# Mutations in a minibinder against Campylobacter molybdenum cofactor guanylyltransferase protein A

The starting design is a 65-residue minibinder that lays two helices against molybdenum cofactor guanylyltransferase protein A from Campylobacter.

Target sequence: MQNALILAGGKSSRMGSDKTLLEFCSYPSITHFLYSRLSLHFSSIKVASKQDKFNPKLPLLIDEFSEFAPIYVVANLDKYYKDPVFIIAADTPFVEIDTIKELSKQKSQIAIASDDEFMHYLCGFYSPSVAKLARQMIKNGDLRLSNLAKICKFKSVKFQNTQQFFNINTKADYEKANI

Starting binder sequence: MPLSPKAQRMLAGLYRAEREDLAAVRRKFRSGEITRAEKRELLALVRRSWRQLRQIVRDLARAAQ

Modelled complex:
Amino acid sequence: MQNALILAGGKSSRMGSDKTLLEFCSYPSITHFLYSRLSLHFSSIKVASKQDKFNPKLPLLIDEFSEFAPIYVVANLDKYYKDPVFIIAADTPFVEIDTIKELSKQKSQIAIASDDEFMHYLCGFYSPSVAKLARQMIKNGDLRLSNLAKICKFKSVKFQNTQQFFNINTKADYEKANI
Amino acid sequence: MPLSPKAQRMLAGLYRAEREDLAAVRRKFRSGEITRAEKRELLALVRRSWRQLRQIVRDLARAAQ
Repeated sequence: MQNALILAGGKSSRMGSDKTLLEFCSYPSITHFLYSRLSLHFSSIKVASKQDKFNPKLPLLIDEFSEFAPIYVVANLDKYYKDPVFIIAADTPFVEIDTIKELSKQKSQIAIASDDEFMHYLCGFYSPSVAKLARQMIKNGDLRLSNLAKICKFKSVKFQNTQQFFNINTKADYEKANI
Repeated sequence: MPLSPKAQRMLAGLYRAEREDLAAVRRKFRSGEITRAEKRELLALVRRSWRQLRQIVRDLARAAQ
């Protein structure tokens, strides 16, 4: 698979500073873990962030506005990419590679994973061809990826293994599991 | 305490993900992208990382019971 882009957000407080996860699975952070996983399966992986905050360093795509809404990253895809990009949130580290492979086969401008409860807009392939539409939506004050999907060639693929979409994003999630 | 069916399904998914990552490391070696020493180090890292992750999931699942 060609391109992956991990959305790490902008602020460390949103990612949490739970020390039980600072060295996640022998990695410096959850973002480093997901980066390492995807690097086994993608030719190009970058991390979208406002700041260079990772130690060790990760390949960055600096985006001052991504912390406000993911659509700002989508609006710039045609600046950096010629081919579809797998976009995933850093706090979704359990995503299965078979899910990503199935999404990559879809003939659409946007192809995302879904389950019985949610549409996972930050687990999917985005064509650079949608960037111009995303910029028009931002200009008109609409920041919702769901509305971008309504005006593009869009596919959602339903998956039954919903555990792969579990987010690790709060200190409370880890304190409930404190052993 | 035994694990719930939901937790068992999650653990099975994590084993599948590990197998895919291990297979990817072996493909990179066969293609010449990595050396034999790099292959060994990556396989060990993948195995260790997924083992630790499965333990976290077991602990979370038991705490929810």

Binder helix 1 runs from target Phe94 past Arg37 to Leu40. Helix 2 covers the target's Phe24–Tyr27 loop and Phe33. Every structure and binding outcome described here is computed rather than measured. Each candidate derives from the best design so far, called the template.

## Lys6 to Gln, Leu45 to Tyr and Gln52 to Glu

Binder Lys6 grazes target Gln163, Leu45 rests on target Tyr27, and Gln52 hydrogen-bonds to target Ser26. Against the template, the triple mutation likely ties on binding. Gln6, Tyr45 and Glu52 bond to the target backbone at Asn178, Ser26 and Cys25, respectively. Losing the Ser26 bonds of binder Gln52 and Arg48 may cancel these gains.

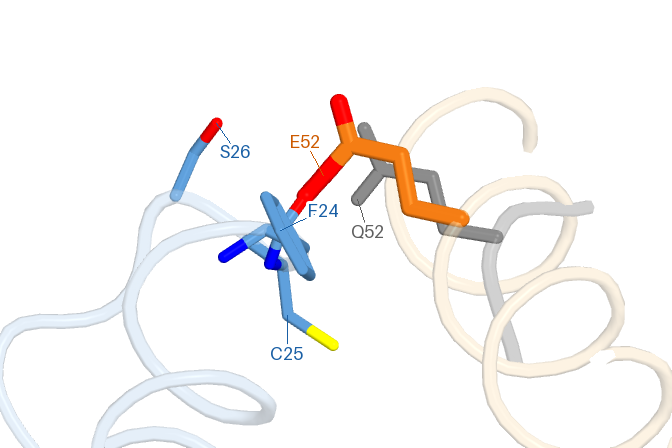
Gln52 to Glu, with the old side chain gray, the new one orange, and target Phe24, Cys25 and Ser26 blue. Dashes in these pictures mark polar contacts in a single prediction; the text goes by what most predictions agree on, which may be fewer bonds.

## Asp21 to Thr

Binder Asp21 forms a salt bridge with target Arg37 and a hydrogen bond with His41. With Thr here, the binder is predicted to bind less strongly. No reliable placement emerges, but short, neutral Thr probably cannot replace the carboxylate's interactions.

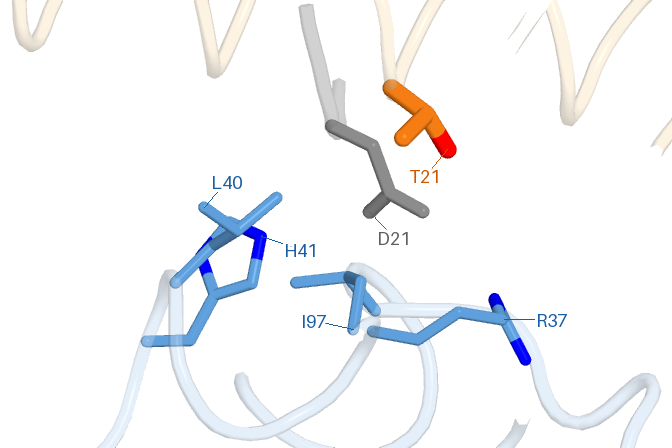
Asp21 to Thr beside target Arg37, Leu40 and His41.

## Ala24 to Leu

Binder Ala24 sits against target Leu40. The complex bearing Leu is likely looser than the template's. Its geometry is uncertain, though this close approach may leave no room for a larger side chain.

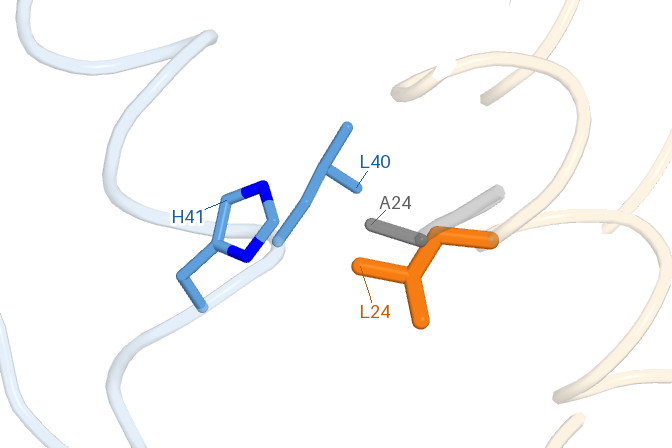
Ala24 to Leu beside target Leu40 and His41.

## Ala17 to Glu

Binder Ala17 only brushes target Arg37. Glu likely ties with the template on binding. An acid could in principle pair with arginine, but the structure is too uncertain to establish such a contact.

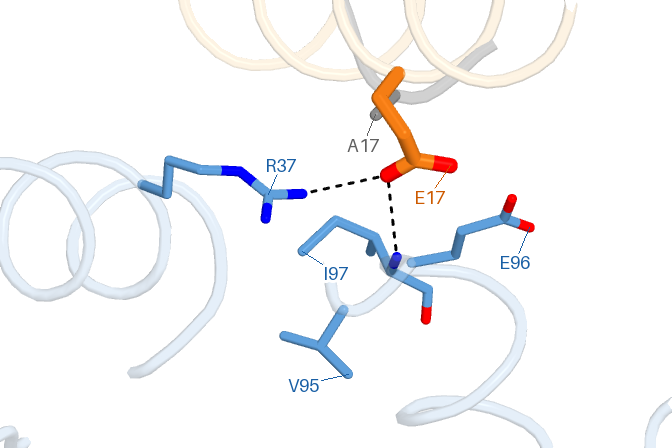
Ala17 to Glu near target Arg37, Val95, Glu96 and Ile97.

## Leu14 to Lys

Binder Leu14 lies against the ring of target Phe94. With Lys, binding is expected to weaken. The candidate cannot be placed with confidence, but burying a charge on this nonpolar surface is plausibly costly.

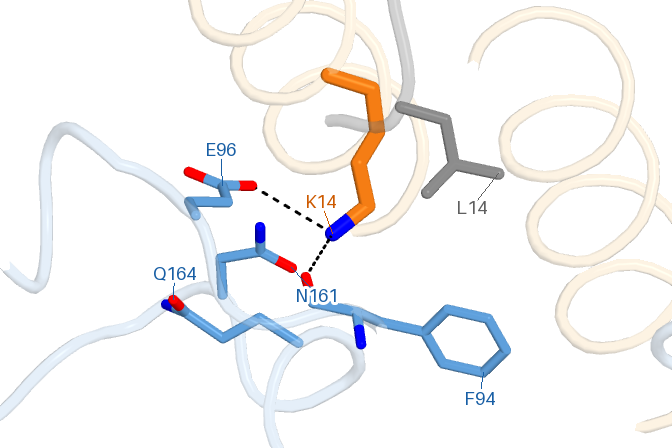
Leu14 to Lys near target Phe94 and Glu96.

## Gln52 to Phe

Binder Gln52 contacts target Cys25 and hydrogen-bonds to Ser26. The complex bearing Phe is likely about as tight as the template's. Its arrangement is unresolved, leaving open whether ring packing compensates for the amide's bonds.

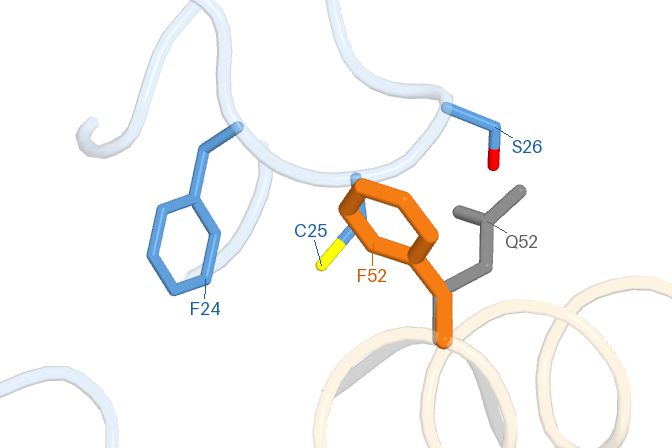
Gln52 to Phe beside target Phe24, Cys25 and Ser26.

## Trp50 to Met

Binder Trp50, on helix 2, presses against target Phe33 and Arg37. Met likely wins on binding by a wide margin, and this candidate becomes the template. Met50 only skims those residues, while binder Leu53 gains contact with target Pro93, and Val57 with target Phe94. The slimmer, flexible side chain may relieve crowding near Leu53 and let the helix settle.

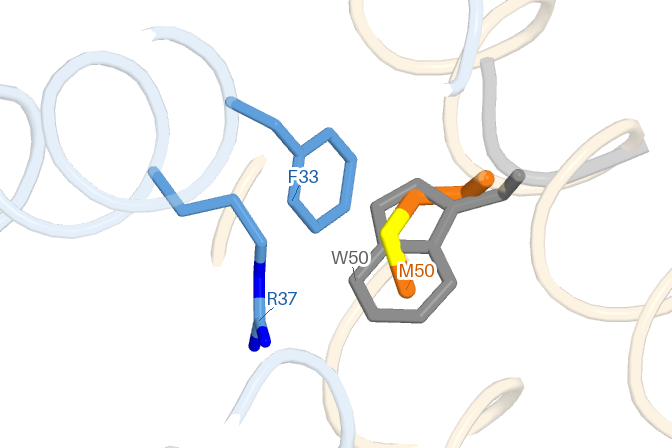
Trp50 to Met beside target Phe33 and Arg37.

## Ala7 to Gly, Arg16 to Ser and Leu53 to Phe

Binder Ala7 touches target Ile179, Arg16 pairs with target Glu96, and Leu53 sits among target Phe24, Phe33 and Phe94. With all three mutations, predicted binding is much weaker, and no dependable structure results. A floppier helix, a lost salt bridge and crowding could each contribute.

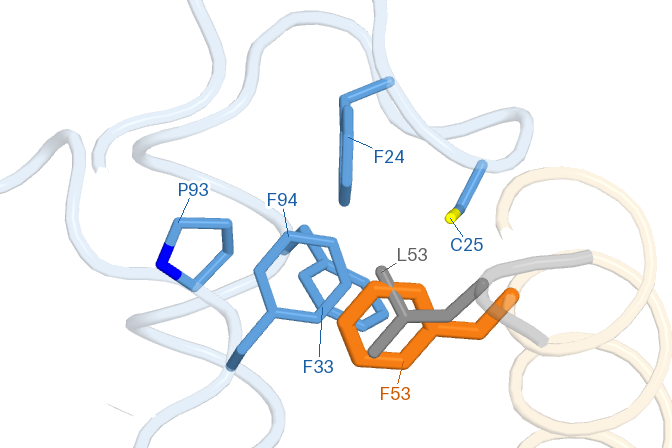
Leu53 to Phe among target Phe24, Phe33, Pro93 and Phe94.

## Ala17 to Asn

Binder Ala17 lightly touches target Arg37 and Ile97. The complex bearing Asn is likely tighter, and the mutation joins Met50 in the template. Asn17 lies against target Arg37 and Glu96 and hydrogen-bonds to the backbone of Val95 and Ile97. A compact, neutral amide may suit this exposed backbone better than the longer, charged Glu.

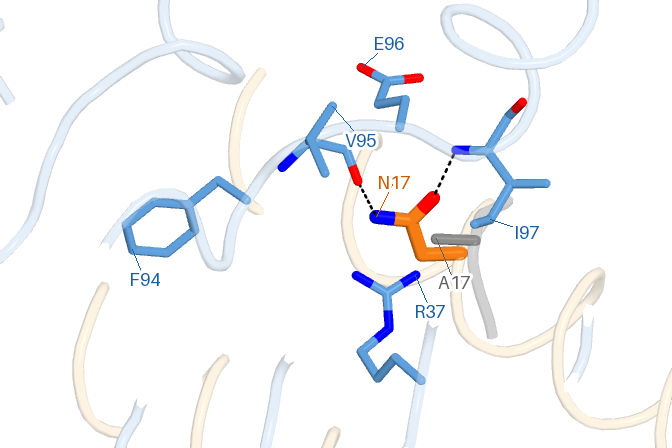
Ala17 to Asn near target Arg37, Val95, Glu96 and Ile97.

## Glu20 to Arg

Binder Glu20 rests on target Ile97 and pairs with Lys101, but lies near acidic Asp98. With Arg, the binder is expected to bind about as strongly, so the template keeps Glu. Arg20 pairs with Asp98 but approaches Lys101, apparently exchanging one attraction and repulsion for another.

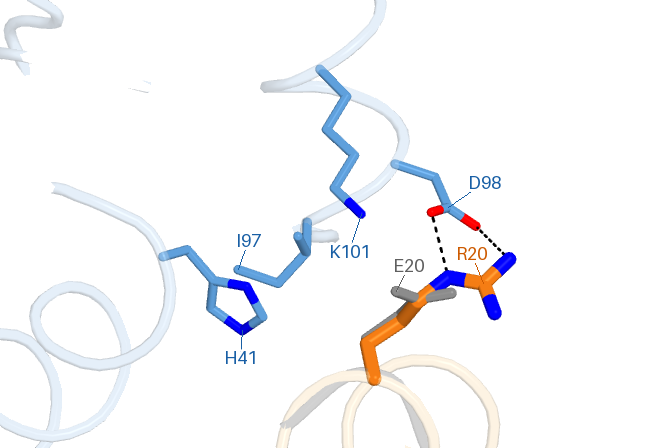
Glu20 to Arg beside target Ile97, Asp98 and Lys101.

## Ser4 to Asn, Glu20 to Arg and Ser49 to His

Binder Ser4 has no stable target contact, Glu20 pairs with target Lys101, and Ser49 nestles against target Cys25, Tyr27 and Phe33. Together, the mutations likely lose on binding. Asn4 stays unengaged, Arg20 again switches partners, and His49 keeps only Tyr27, hydrogen-bonding to it. Binder Leu45 loses Tyr27 and Gln52 loses its bond to the target's Ser26 backbone. Histidine's bulk may displace helix 2, although it is not tested alone.

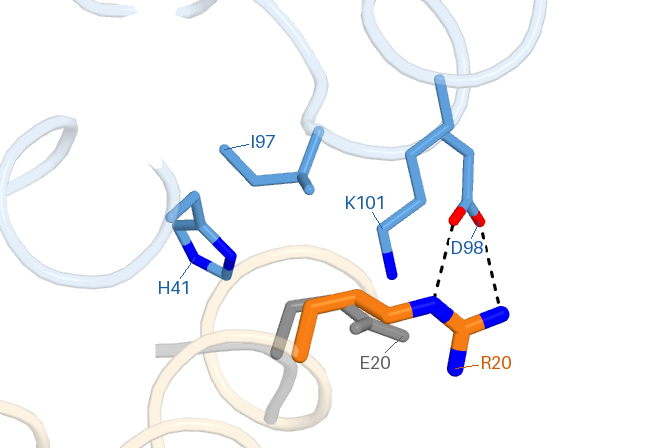
Glu20 to Arg with target His41, Ile97, Asp98 and Lys101.

## Lys6 to Ile

Binder Lys6 leans on target Gln163. The complex bearing Ile is likely no tighter or looser, and Lys stays. Ile6 only grazes target Phe166 and Asn178, suggesting that this peripheral position contributes little.

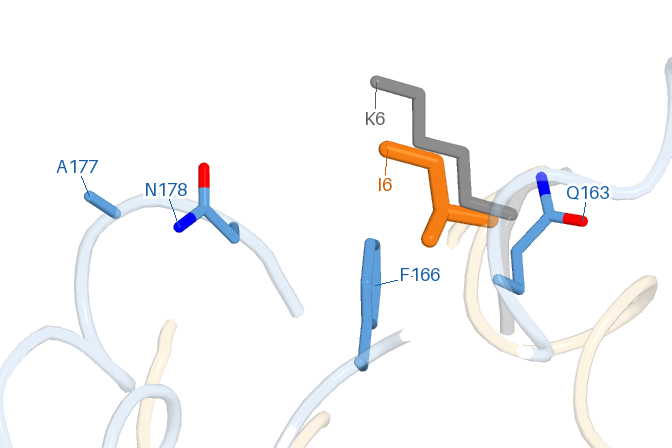
Lys6 to Ile near target Gln163, Phe166 and Asn178.

## Lys28 to Ala

Binder Lys28 lies across target Leu40. With Ala, the binder is predicted to bind less strongly. Ala28 makes no lasting contact, suggesting that lysine's long hydrocarbon stem supplies useful packing.

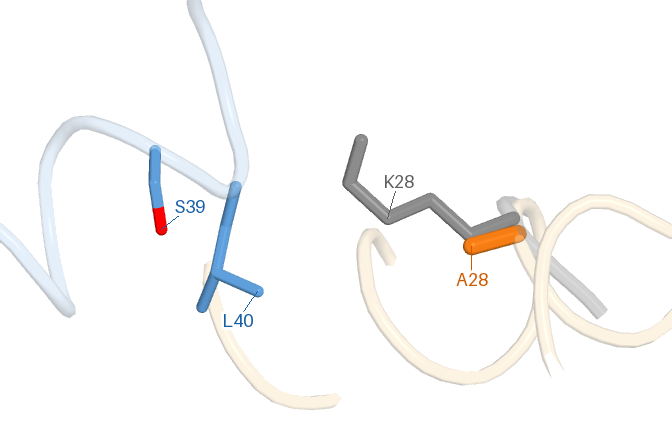
Lys28 to Ala beside target Ser39 and Leu40.

## Leu14 to Gln, Asn17 to Arg and Leu60 to Arg

Binder Leu14 and Leu60 touch target Phe94 and Tyr174, respectively, while Asn17 bonds to the target backbone. This candidate likely loses heavily on binding. Its placement is unreliable, and the cost could come from either leucine turning polar, from losing the compact amide, or from all three.

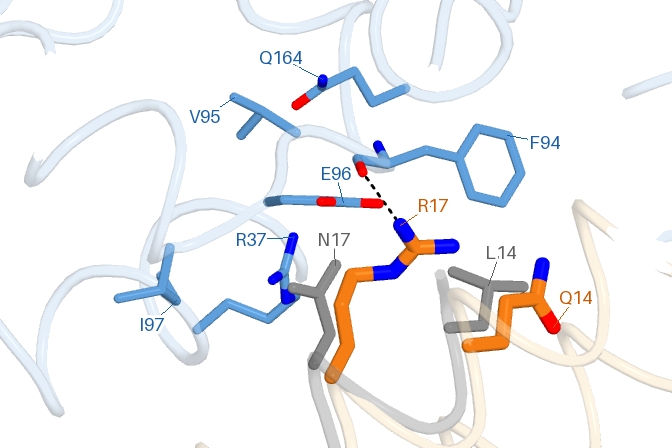
Asn17 to Arg and Leu14 to Gln near target Arg37, Phe94 and Glu96.

## Val57 to Phe

Binder Val57 contacts target Phe94. The complex bearing Phe is likely looser than the template's. Phe57 keeps that contact and adds target Gln163, while binder Met10 and Leu53 reach target Gln164 and Pro93. These added contacts do not explain the loss.

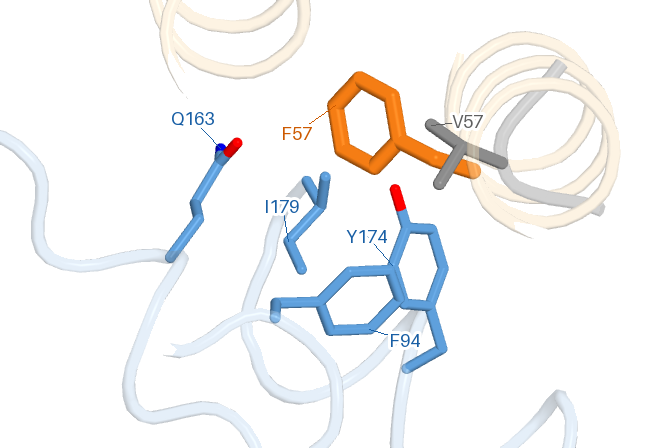
Val57 to Phe near target Phe94, Gln163 and Tyr174.

## Leu53 to Trp

Binder Leu53 occupies a patch formed by target Phe24, Cys25, Phe33 and Phe94. With Trp, weaker binding is expected. Trp53 keeps the same partners, but binder Ser49 loses Phe33, suggesting that the large ring props helix 2 away.

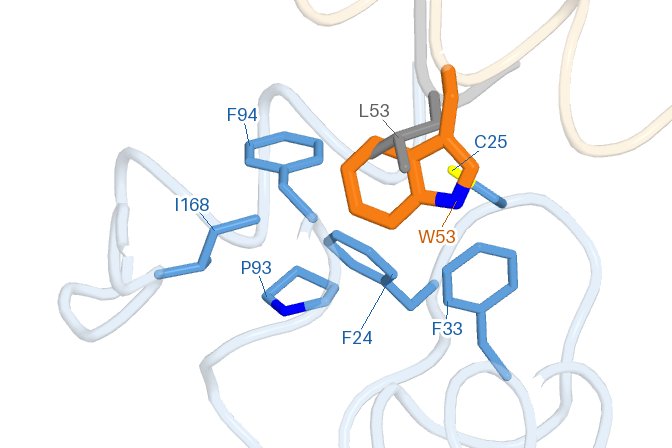
Leu53 to Trp among target Phe24, Cys25, Phe33 and Phe94.

## Met10 to Phe, Met50 to Trp and Leu53 to Ala

Binder Met10 touches target Phe94 and Gln163, Met50 touches target Arg37, and Leu53 fills the aromatic patch. Against the template, the combination likely wins on binding, and all three mutations are kept.

Phe10 adds target Phe166, Trp50 spans target Phe33, Arg37 and Phe94, and Ala53 touches only Phe94. Binder Asn17 now bonds to the backbone of Phe94 instead of Val95 and Ile97. Shrinking position 53 may make room for the Trp that seemed crowded beside Leu, but no mutation's share is isolated.

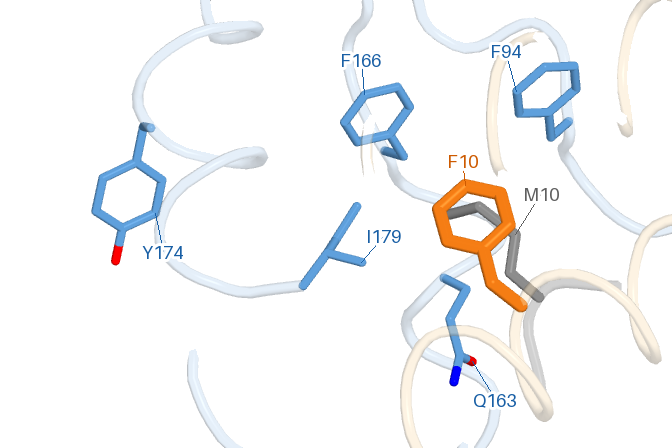
Met10 to Phe near target Phe94, Gln163 and Phe166.

## Gln52 to His

Binder Gln52 bonds to both the backbone and side chain of target Ser26. The complex bearing His is likely just as tight, so Gln stays. His52 retains target Cys25 and the Ser26 side-chain bond, while binder Arg48 loses its own Ser26 bond. Similar outcomes for Phe and, in combination, Glu suggest a tolerant position.

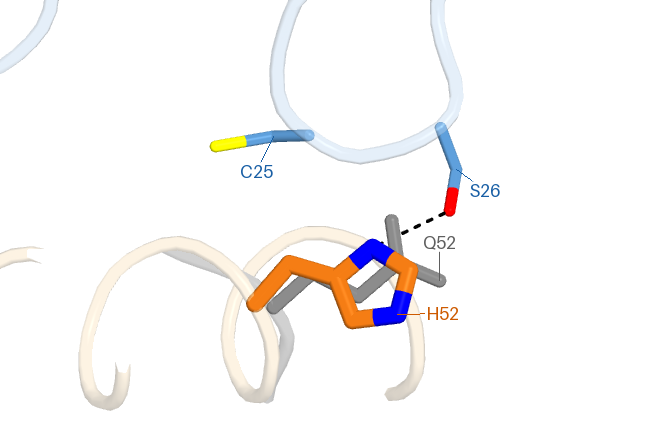
Gln52 to His beside target Cys25 and Ser26.

## The final design

The best design carries Met10 to Phe, Ala17 to Asn and Leu53 to Ala, with the original Trp50 restored. Its interface is confidently modelled, and its predicted binding is far stronger than the starting design's.

Final binder sequence: MPLSPKAQRFLAGLYRNEREDLAAVRRKFRSGEITRAEKRELLALVRRSWRQARQIVRDLARAAQ

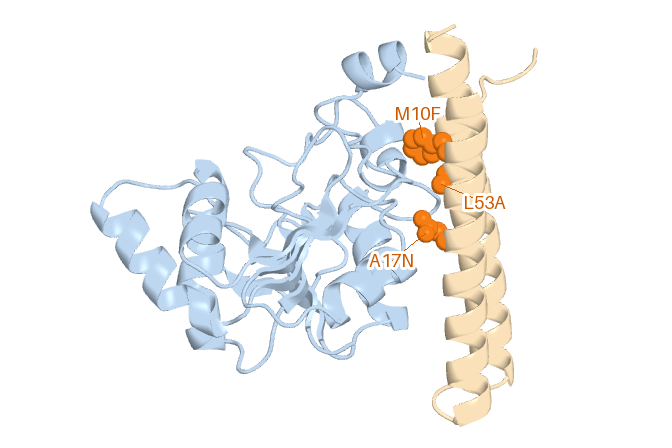
The final complex, with the target pale blue, the binder pale orange and side chains that differ from the start as orange spheres.

## What the target wants from a binder

The predictions favor nonpolar cover for target Phe94, supplied by binder Phe10, Leu14, Trp50 and Ala53. Positions 50 and 53 appear to share limited space, favoring Trp with Ala or Met with Leu. They also favor Asn17 against the target backbone, Asp21 facing target Arg37 and His41, and small Ala24 and long Lys28 around target Leu40. Binder positions 6, 20 and 52 tolerate the alternatives tried.

The predictions argue against a charge at binder position 14, removing the acid at 21, shortening 28, and adding bulk at 24, 53, 57 and possibly 49.